# Side-chain requirements of a minibinder against a Blattodea C-type lectin domain-containing protein

Target sequence: MVVLPAAGVNMKAINWTVLTTVCILTSACMTQNTNGGNDSDHEKYKYCDIVLQKTEITEKEWVLNLLAKGYKLYSGMGYYKVYNISLQWGQSWQRCEDDGTHLLIINSEAEANVAREIVAAYPSVHAFHIGFHDFFLEGQYVTVHGQSLKAAGYSKWGSGQPDNYGDRENCGAMRRSATLADINCSYTYWFICERER

Starting minibinder, 81 residues: MTKKERKEFRKARAKIYEEARKKLPELGEEEEIEEALFLIYSYALAKVFAKGGKISAEEFLKEARKLLKAIKEFLEEQKKK

The predicted pose of the binder on its target:
């Protein structure tokens, strides 16, 4: 799920393509539940305000739903859950999406510390599926949101990684140290889902 | 993923890029258009992976095109005003 940016109060007209794309991705603009906007000079952009309002309402409902599903808030970072079931990488992504979250994207050393804390409870589990891959171009790793690891803010590989063992390792994993590894997408591992605040 | 499968995904991504550049040029700012493309790629990948099972570049292209068409139609509707 794509997290919407803050309202585009000071955004230039050119940023409307980005805002429109984000609004459409939430599906809120496609439903058009508004009765408002009579005689407004910015009626053509009003759906973005409606999407932001729905996002706020959805956020409150989402938070309650996530907590009920066992997600934990880590202050300043977001909501996280380790799934103690072993699924293939694609199935793991599906499970996070079913919760309204995504596979973990580590975007800072501070978030890496949160990830290490989360997995500390499971000392016998050595690797977890997380949200990056190189499906488009071997060796060019991007998050499940489409940004390079460096652009996302964290790209610390484990010793000897990435190794693309047997040319079959396209999917992202995290070791217990929060260092990155590429693994075979068909292997089953526990996984970590995340929803940013 | 095989080299052939990767090539098909790269072809699909390149095709969406080409279509977006042709259909959204009036917006003008390369960084904003490229940011929108990241969202389109991510949306399409999420939809394909949400279906589970086999990953298909054909389905990725299909989902990305649906979003691009919706963006284009919205922008055209705004120009009529």
């Amino acid at each position: 799920m794509v997290v919407l940016p803050a309202a585009g109060v000071n955004m230039k007209a050119i940023n409307w393509t980005v805002l429109t794309t984000v609004c459409i991705l939430t599906s809120a603009c496609m439903t058009q539940n508004t009765n408002g906007g009579n005689d407004s000079d910015h009626e053509k952009y009003k759906y973005c305000d409606i999407v932001l309002q729905k996002t706020e309402i959805t956020e409150k409902e989402w938070v309650l739903n996530l907590l009920a599903k066992g997600y934990k808030l880590y202050s300043g970072m977001g909501y996280y859950k380790v799934y103690n079931i072993s699924l293939q990488w694609g199935q793991s992504w599906q499970r996070c999406e079913d919760d309204g979250t995504h596979l973990l994207i580590i975007n800072s050393e501070a978030e890496a510390n949160v990830a290490r804390e989360i997995v500390a409870a499971y000392p016998s589990v050595h690797a977890f599926h997380i949200g990056f891959h190189d499906f488009f171009l071997e060796g060019q790793y991007v998050t499940v949101h489409g940004q390079s690891l460096k652009a996302a803010g964290y790209s610390k590989w484990g010793s000897g990684q990435p190794d693309n063992y047997g040319d079959r390792e396209n999917c992202g994993a995290m070791r217990r140290s929060a260092t990155l590894a590429d693994i075979n997408c068909s292997y089953t591992y526990w996984f970590i889902c995340e929803r940013e605040r | 993923m095989t080299k052939k499968e990767r090539k098909e995904f790269r072809k699909a991504r390149a095709k969406i890029y080409e279509e977006a550049r042709k259909k959204l040029p009036e917006l003008g700012e390369e960084e904003e258009i490229e940011e929108a493309l990241f969202l389109i790629y991510s949306y399409a990948l999420a939809k394909v992976f949400a279906k589970g099972g086999k990953i298909s570049a054909e389905e990725f292209l299909k989902e990305a095109r649906k979003l691009l068409k919706a963006i284009k139609e919205f922008l055209e509707e705004q120009k009529k005003k």

The site on this C-type lectin domain-containing protein combines loops and helices. Binder helix 1 meets a target loop in which Phe135 and Phe136 lie between the acidic Asp134 and Glu138. Helix 2 reaches target Trp89, Trp93 and the loop around His145, while helices 2 and 3 both touch Phe136 and the target's helical stretch around Thr21. All structures and binding outcomes here come from computation rather than experiment.

Each round mutates the best design so far and is compared with it. Mutations are carried forward only where stated.

## The aromatic patch and its surroundings

Round 1 makes L45K in helix 2, which is expected to reduce affinity. Leu45 rests against target Phe136, and the lysine variant cannot be placed reliably on the target. A likely reason is the cost of burying a charge beside a nonpolar ring.

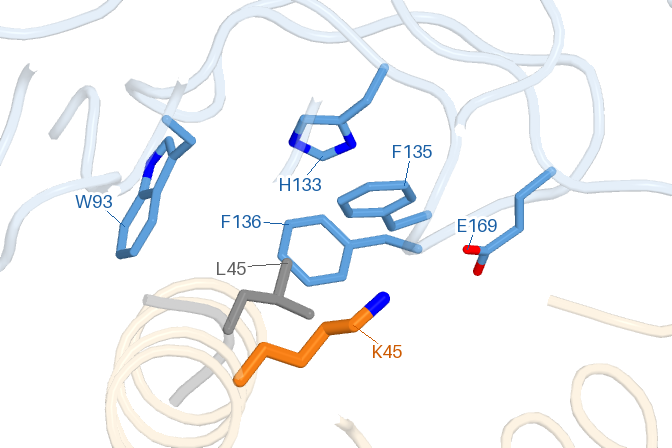
L45K, with the old side chain in gray, the new one in orange, and target residues including Phe135 and Phe136 in blue. The close-ups each come from a single predicted structure, whose polar contacts are dashed; the text counts only contacts that most of the models share.

Round 2 pairs A36M with F49L in helix 2 and ranks about the same. Ala36 only grazes target Thr21, whereas methionine reaches Leu25. Leu49 keeps the phenylalanine's contacts with target Trp89 and Phe135, suggesting that a ring is dispensable here. Binder Arg10 loses its hydrogen bond to the backbone of target Phe136, and Arg13 forms one instead.

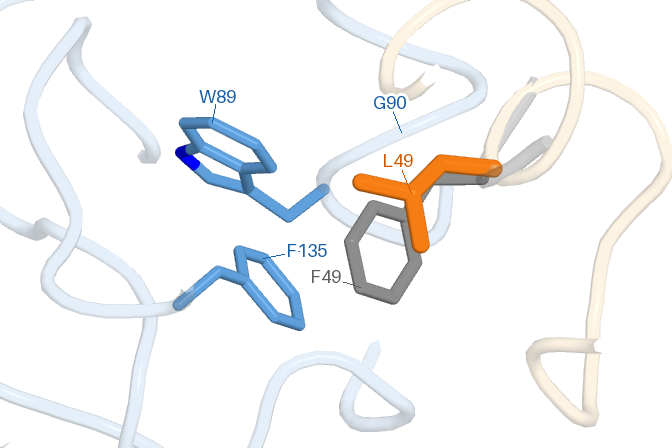
F49L beside target Trp89, Gly90 and Phe135.

In round 3, E32V in helix 2 is predicted to be tolerated, without gain. Glu32 has no stable partner, while valine meets target Ile24 and Leu25. Binder Glu35 and Leu39 also reach Ile24, but Met1 loses its backbone hydrogen bond to target Asn170, which may offset the added packing.

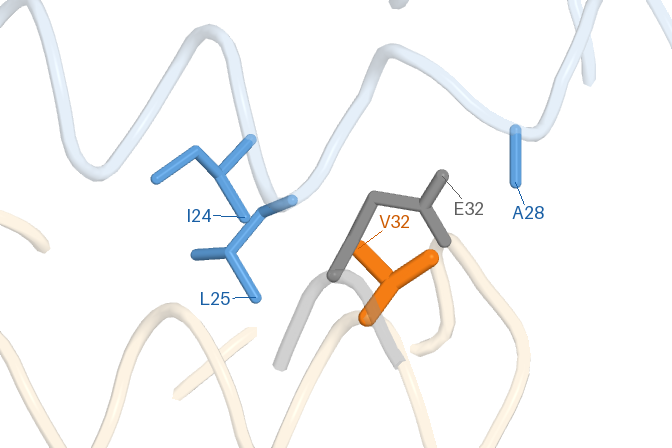
E32V with target Ile24, Leu25 and Ala28.

Round 4 combines R13F and L27W and ranks worse. Arg13 in helix 1 lies against target Phe136, while the binder's loop residue Leu27 has no consistent contact. The variant's binding mode is uncertain, and this round cannot separate the two mutations.

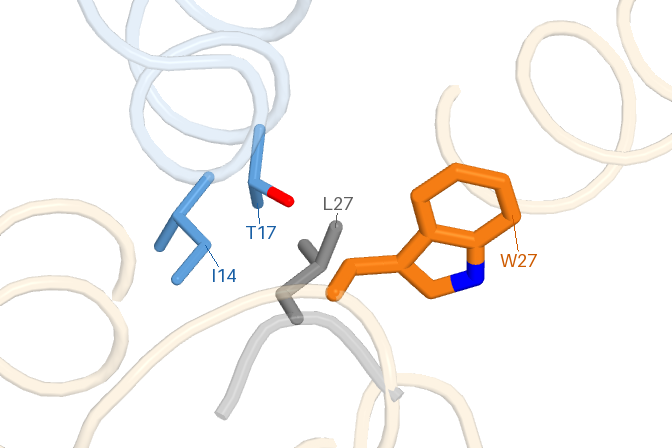
L27W overlaid on the earlier pose, with target Ile14 and Thr17.

L27Y and L45N, tested together in round 5, score below the best design so far. No dependable complex emerges. As in round 1, a polar residue replaces the leucine beside target Phe136, which suggests a need for nonpolar character, although Tyr27 may contribute.

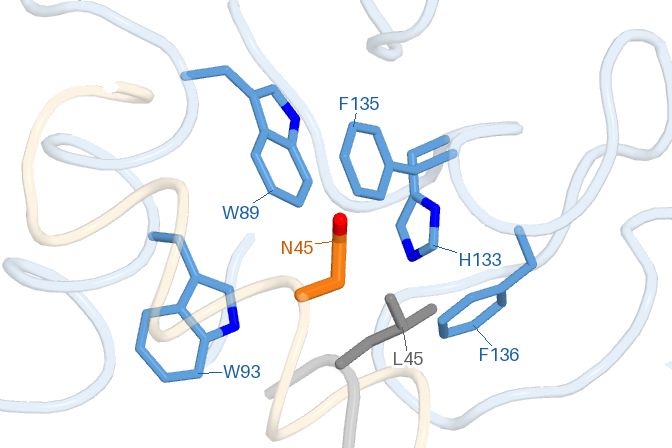
L45N among target Trp89, Trp93, His133, Phe135 and Phe136.

Round 6 tests R13L alone, and it is predicted to be damaging. The variant cannot be positioned with confidence. Arginine can lay its flat, charged end against an aromatic ring such as target Phe136 while remaining partly solvated. Neither leucine nor phenylalanine offers that combination, which may explain both this result and round 4.

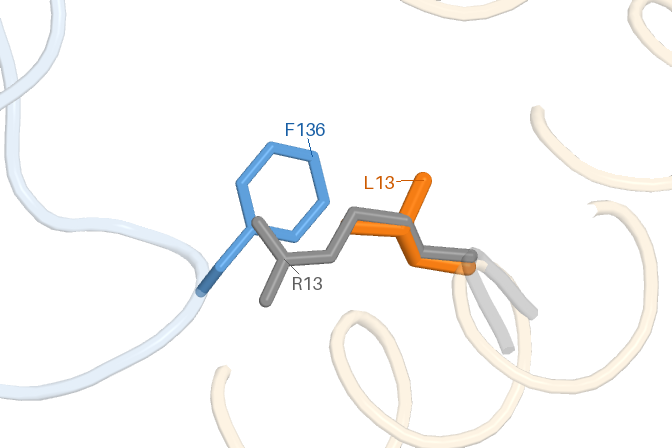
R13L overlaid on the earlier pose, beside target Phe136.

Round 7 introduces L45M and F49R, leaving the ranking essentially unchanged. Met45 keeps target Phe136 and adds Phe135. Arg49 leaves target Trp89, retains Phe135, reaches Cys185 and forms a salt bridge with Glu169. The binder shifts, however, separating its Met1 from target Phe135 and Asn170, and its Phe9 from Phe136. The gains and losses appear to cancel.

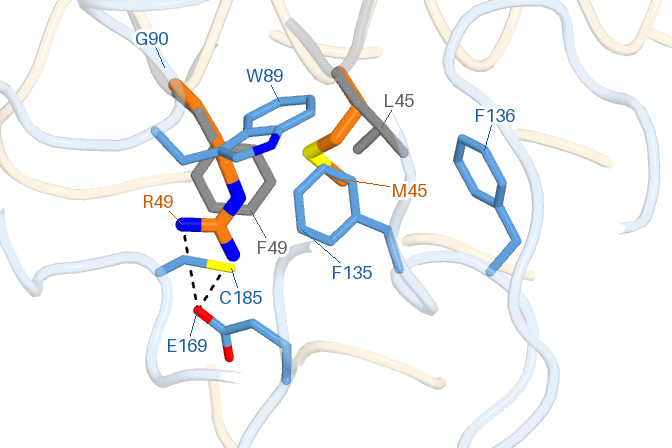
F49R and L45M with target Trp89, Phe135, Phe136, Glu169 and Cys185.

## The helical stretch around Ile24 and the target loops

Round 8 places L39R in helix 2 and is expected to enhance affinity. Leucine contacts target Thr21, whereas arginine lies along Ile24. Binder Glu35 also gains Ile24, and Arg6 gains target Phe136 and Leu137. Arginine's long stem may supply packing while its charged tip stays hydrated. L39R is carried forward.

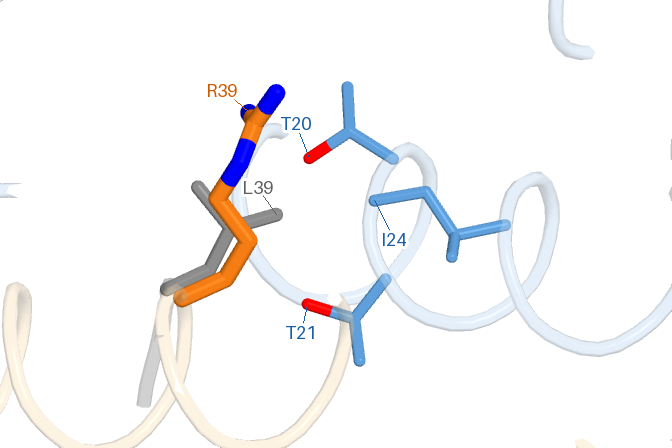
L39R beside target Thr20, Thr21 and Ile24.

With F60D in helix 3, round 9 ranks far worse. Phe60 is one of the binder side chains surrounding target Phe136, and the aspartate variant finds no well-defined placement. A short, charged group probably both removes aromatic packing and is costly to strip of water.

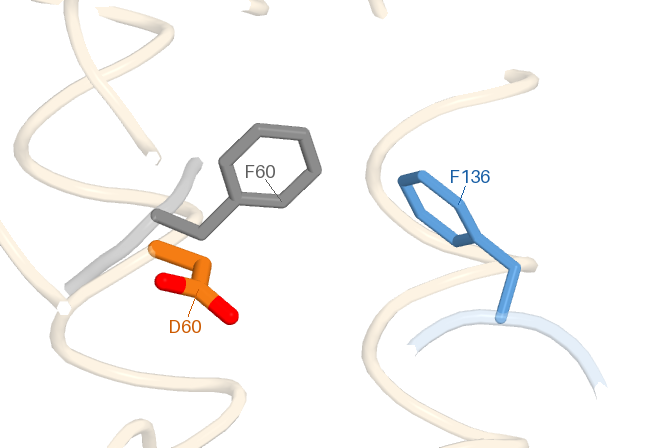
F60D overlaid on the earlier pose, with target Phe136.

Round 10 makes L75F in helix 3 and scores level with the best design so far. Leucine touches target Val22 and Tyr47, while phenylalanine merely brushes Leu25. Those original contacts seem to matter little, or are balanced by a new one between binder Leu45 and target Phe135.

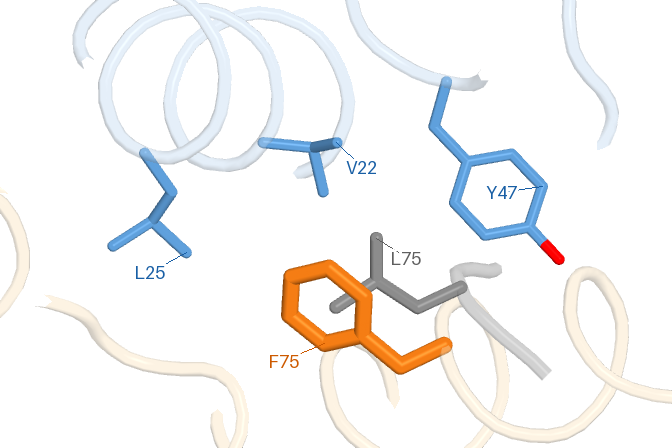
L75F with target Val22, Leu25 and Tyr47.

The neighbouring mutation F74Y, in round 11, is predicted to be neutral. Both rings sit against target Val18 and Val22. Despite small rearrangements elsewhere, the added hydroxyl appears to be accommodated without contributing.

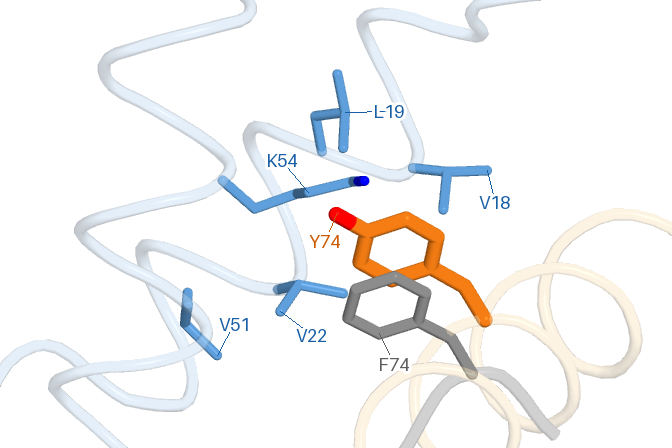
F74Y near target Val18, Val22, Val51 and Lys54.

Round 12 brings F38S to helix 2 and ranks about the same. The ring's packing against target His145 and Gly146 gives way to a serine hydrogen bond with the His145 backbone. That bond, and a new contact from binder Arg39 to His145, may compensate for the lost ring and for the salt bridge that Arg6 no longer makes with target Asp134.

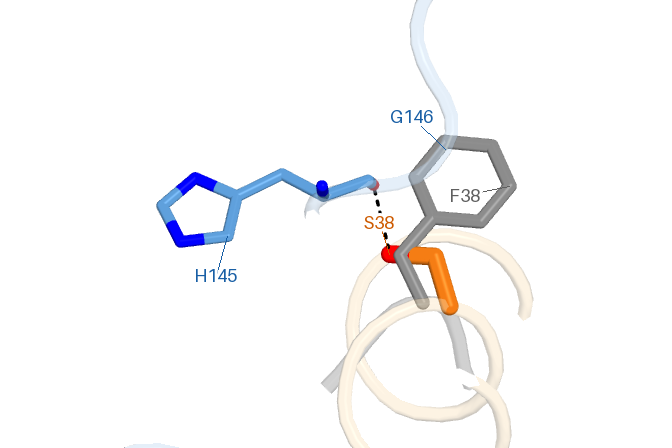
F38S beside target His145 and Gly146.

In round 13, R10K and E35L together are expected to reduce affinity. Arg10 in helix 1 touches target Phe136 and Leu137 and hydrogen-bonds to the Phe136 backbone, while Glu35 in helix 2 lies against Ile24. The variant yields no trustworthy arrangement. Lysine may fail to reproduce arginine's geometry, but either mutation could be responsible.

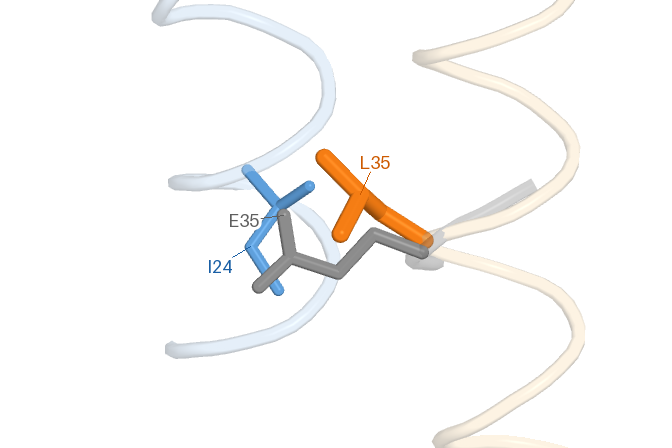
E35L overlaid on the earlier pose, next to target Ile24.

Round 14 tests R6K in helix 1, with no appreciable change in predicted affinity. Lysine preserves the salt bridges to target Asp134 and Glu138 and the hydrogen bond to the Asp134 backbone. A positive charge on a long side chain seems sufficient here.

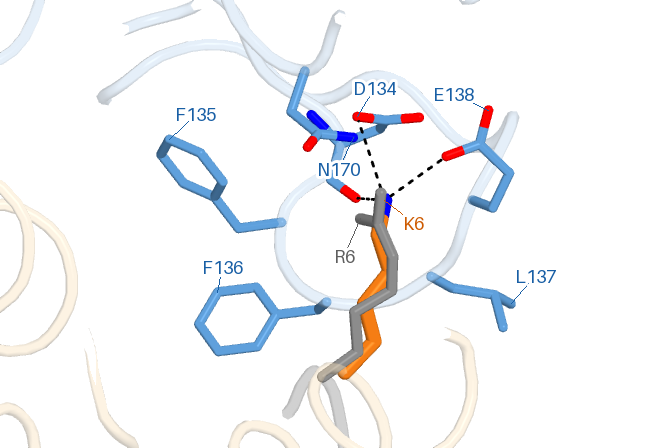
R6K with the target loop from Asp134 to Glu138, and Asn170.

## The Ser27 and Lys54 flank and the face of helix 2

Round 15 combines E32M and Q78L and scores far above the best design so far. Position 32 moves its contact from target Ala28 to Ser27, and position 78, in helix 3, from Tyr47 to Lys54. Binder Arg39 gains a hydrogen bond to target His145 and Phe9 reaches Phe135, although Arg6 loses its salt bridge to Asp134. Nonpolar side chains may seat this flank better, with leucine covering the hydrocarbon stem of Lys54. Neither mutation is tested alone, and the neutral E32V result suggests that hydrophobicity at position 32 is not enough by itself. Both are carried forward.

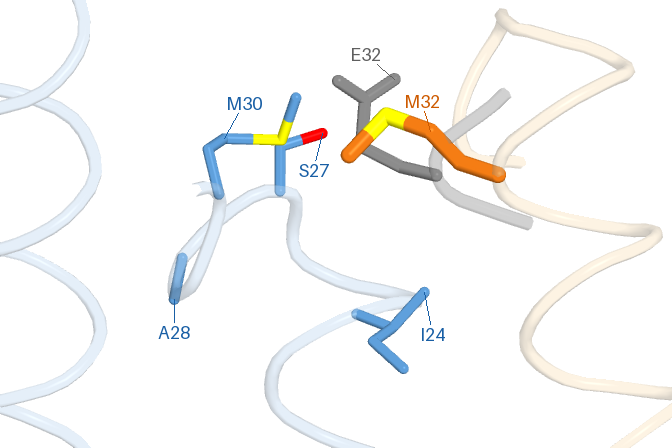
E32M with target Ile24, Ser27, Ala28 and Met30.

R39Y, in round 16, is predicted to be severely damaging. Tyrosine keeps contact with target Ile24 and His145, adds Thr17, Thr20 and Trp93, and hydrogen-bonds to Glu97 instead of His145. The broader contacts do not explain so large a decline. Since arginine also outranks leucine, its charge or flexible reach may matter more than the surface it covers.

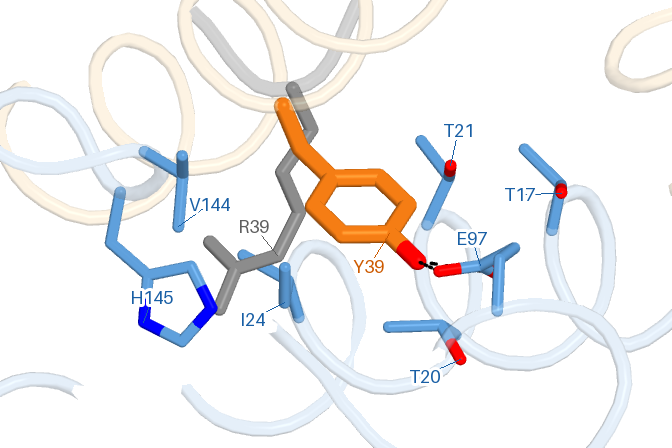
R39Y among target Thr17, Thr20, Ile24, Glu97 and His145.

Round 17 makes F49I, which ranks better. Isoleucine retains target Trp89, Phe135 and Cys185, and exchanges Cys171 for Gly90. Elsewhere, binder Arg6 loses its salt bridge to target Glu138, and Phe9 parts from Phe135. A compact side chain branched near the backbone may fit this recess more closely. Leucine and arginine bring no gain here, though each is tested alongside another mutation in an earlier design. F49I is kept.

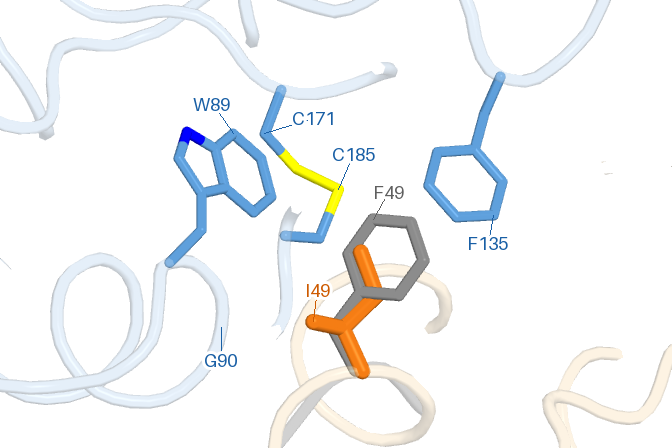
F49I with target Trp89, Gly90, Phe135, Cys171 and Cys185.

## The whole interface

The best design overall carries E32M, L39R, F49I and Q78L. It ranks far better than the start, and its interface is predicted with confidence.

Final sequence: MTKKERKEFRKARAKIYEEARKKLPELGEEEMIEEALFRIYSYALAKVIAKGGKISAEEFLKEARKLLKAIKEFLEELKKK

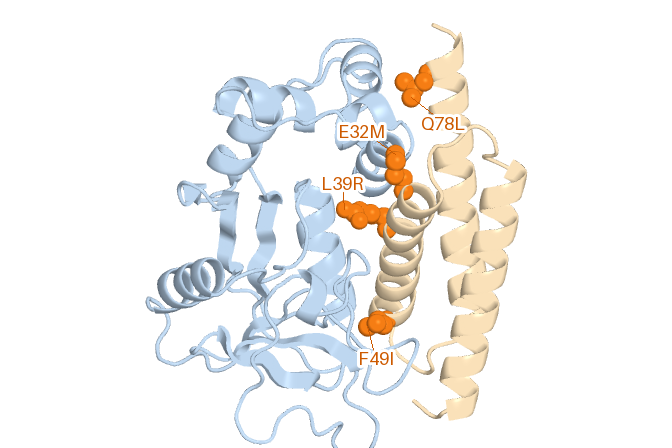
The final complex, with the target in pale blue, the binder in pale orange, and the side chains changed by E32M, L39R, F49I and Q78L as orange spheres.

The predictions favor a binder that encloses target Phe135 and Phe136 with nonpolar side chains: phenylalanine at position 60, leucine or possibly methionine at 45, and isoleucine at 49, which also reaches target Trp89. Along the same target loop, they favor binder Arg13, a positive residue at position 6 and, less certainly, Arg10. Arginine is preferred at position 39, between target Ile24 and His145, and binder Met32 and Leu78 are favored as a pair against target Ser27 and Lys54. Positions 38, 74 and 75 tolerate the substitutions tried.

The predictions argue against lysine and probably other polar residues at binder position 45, aspartate at 60, hydrophobic replacements for Arg13, and tyrosine at 39, even though it touches more of the target.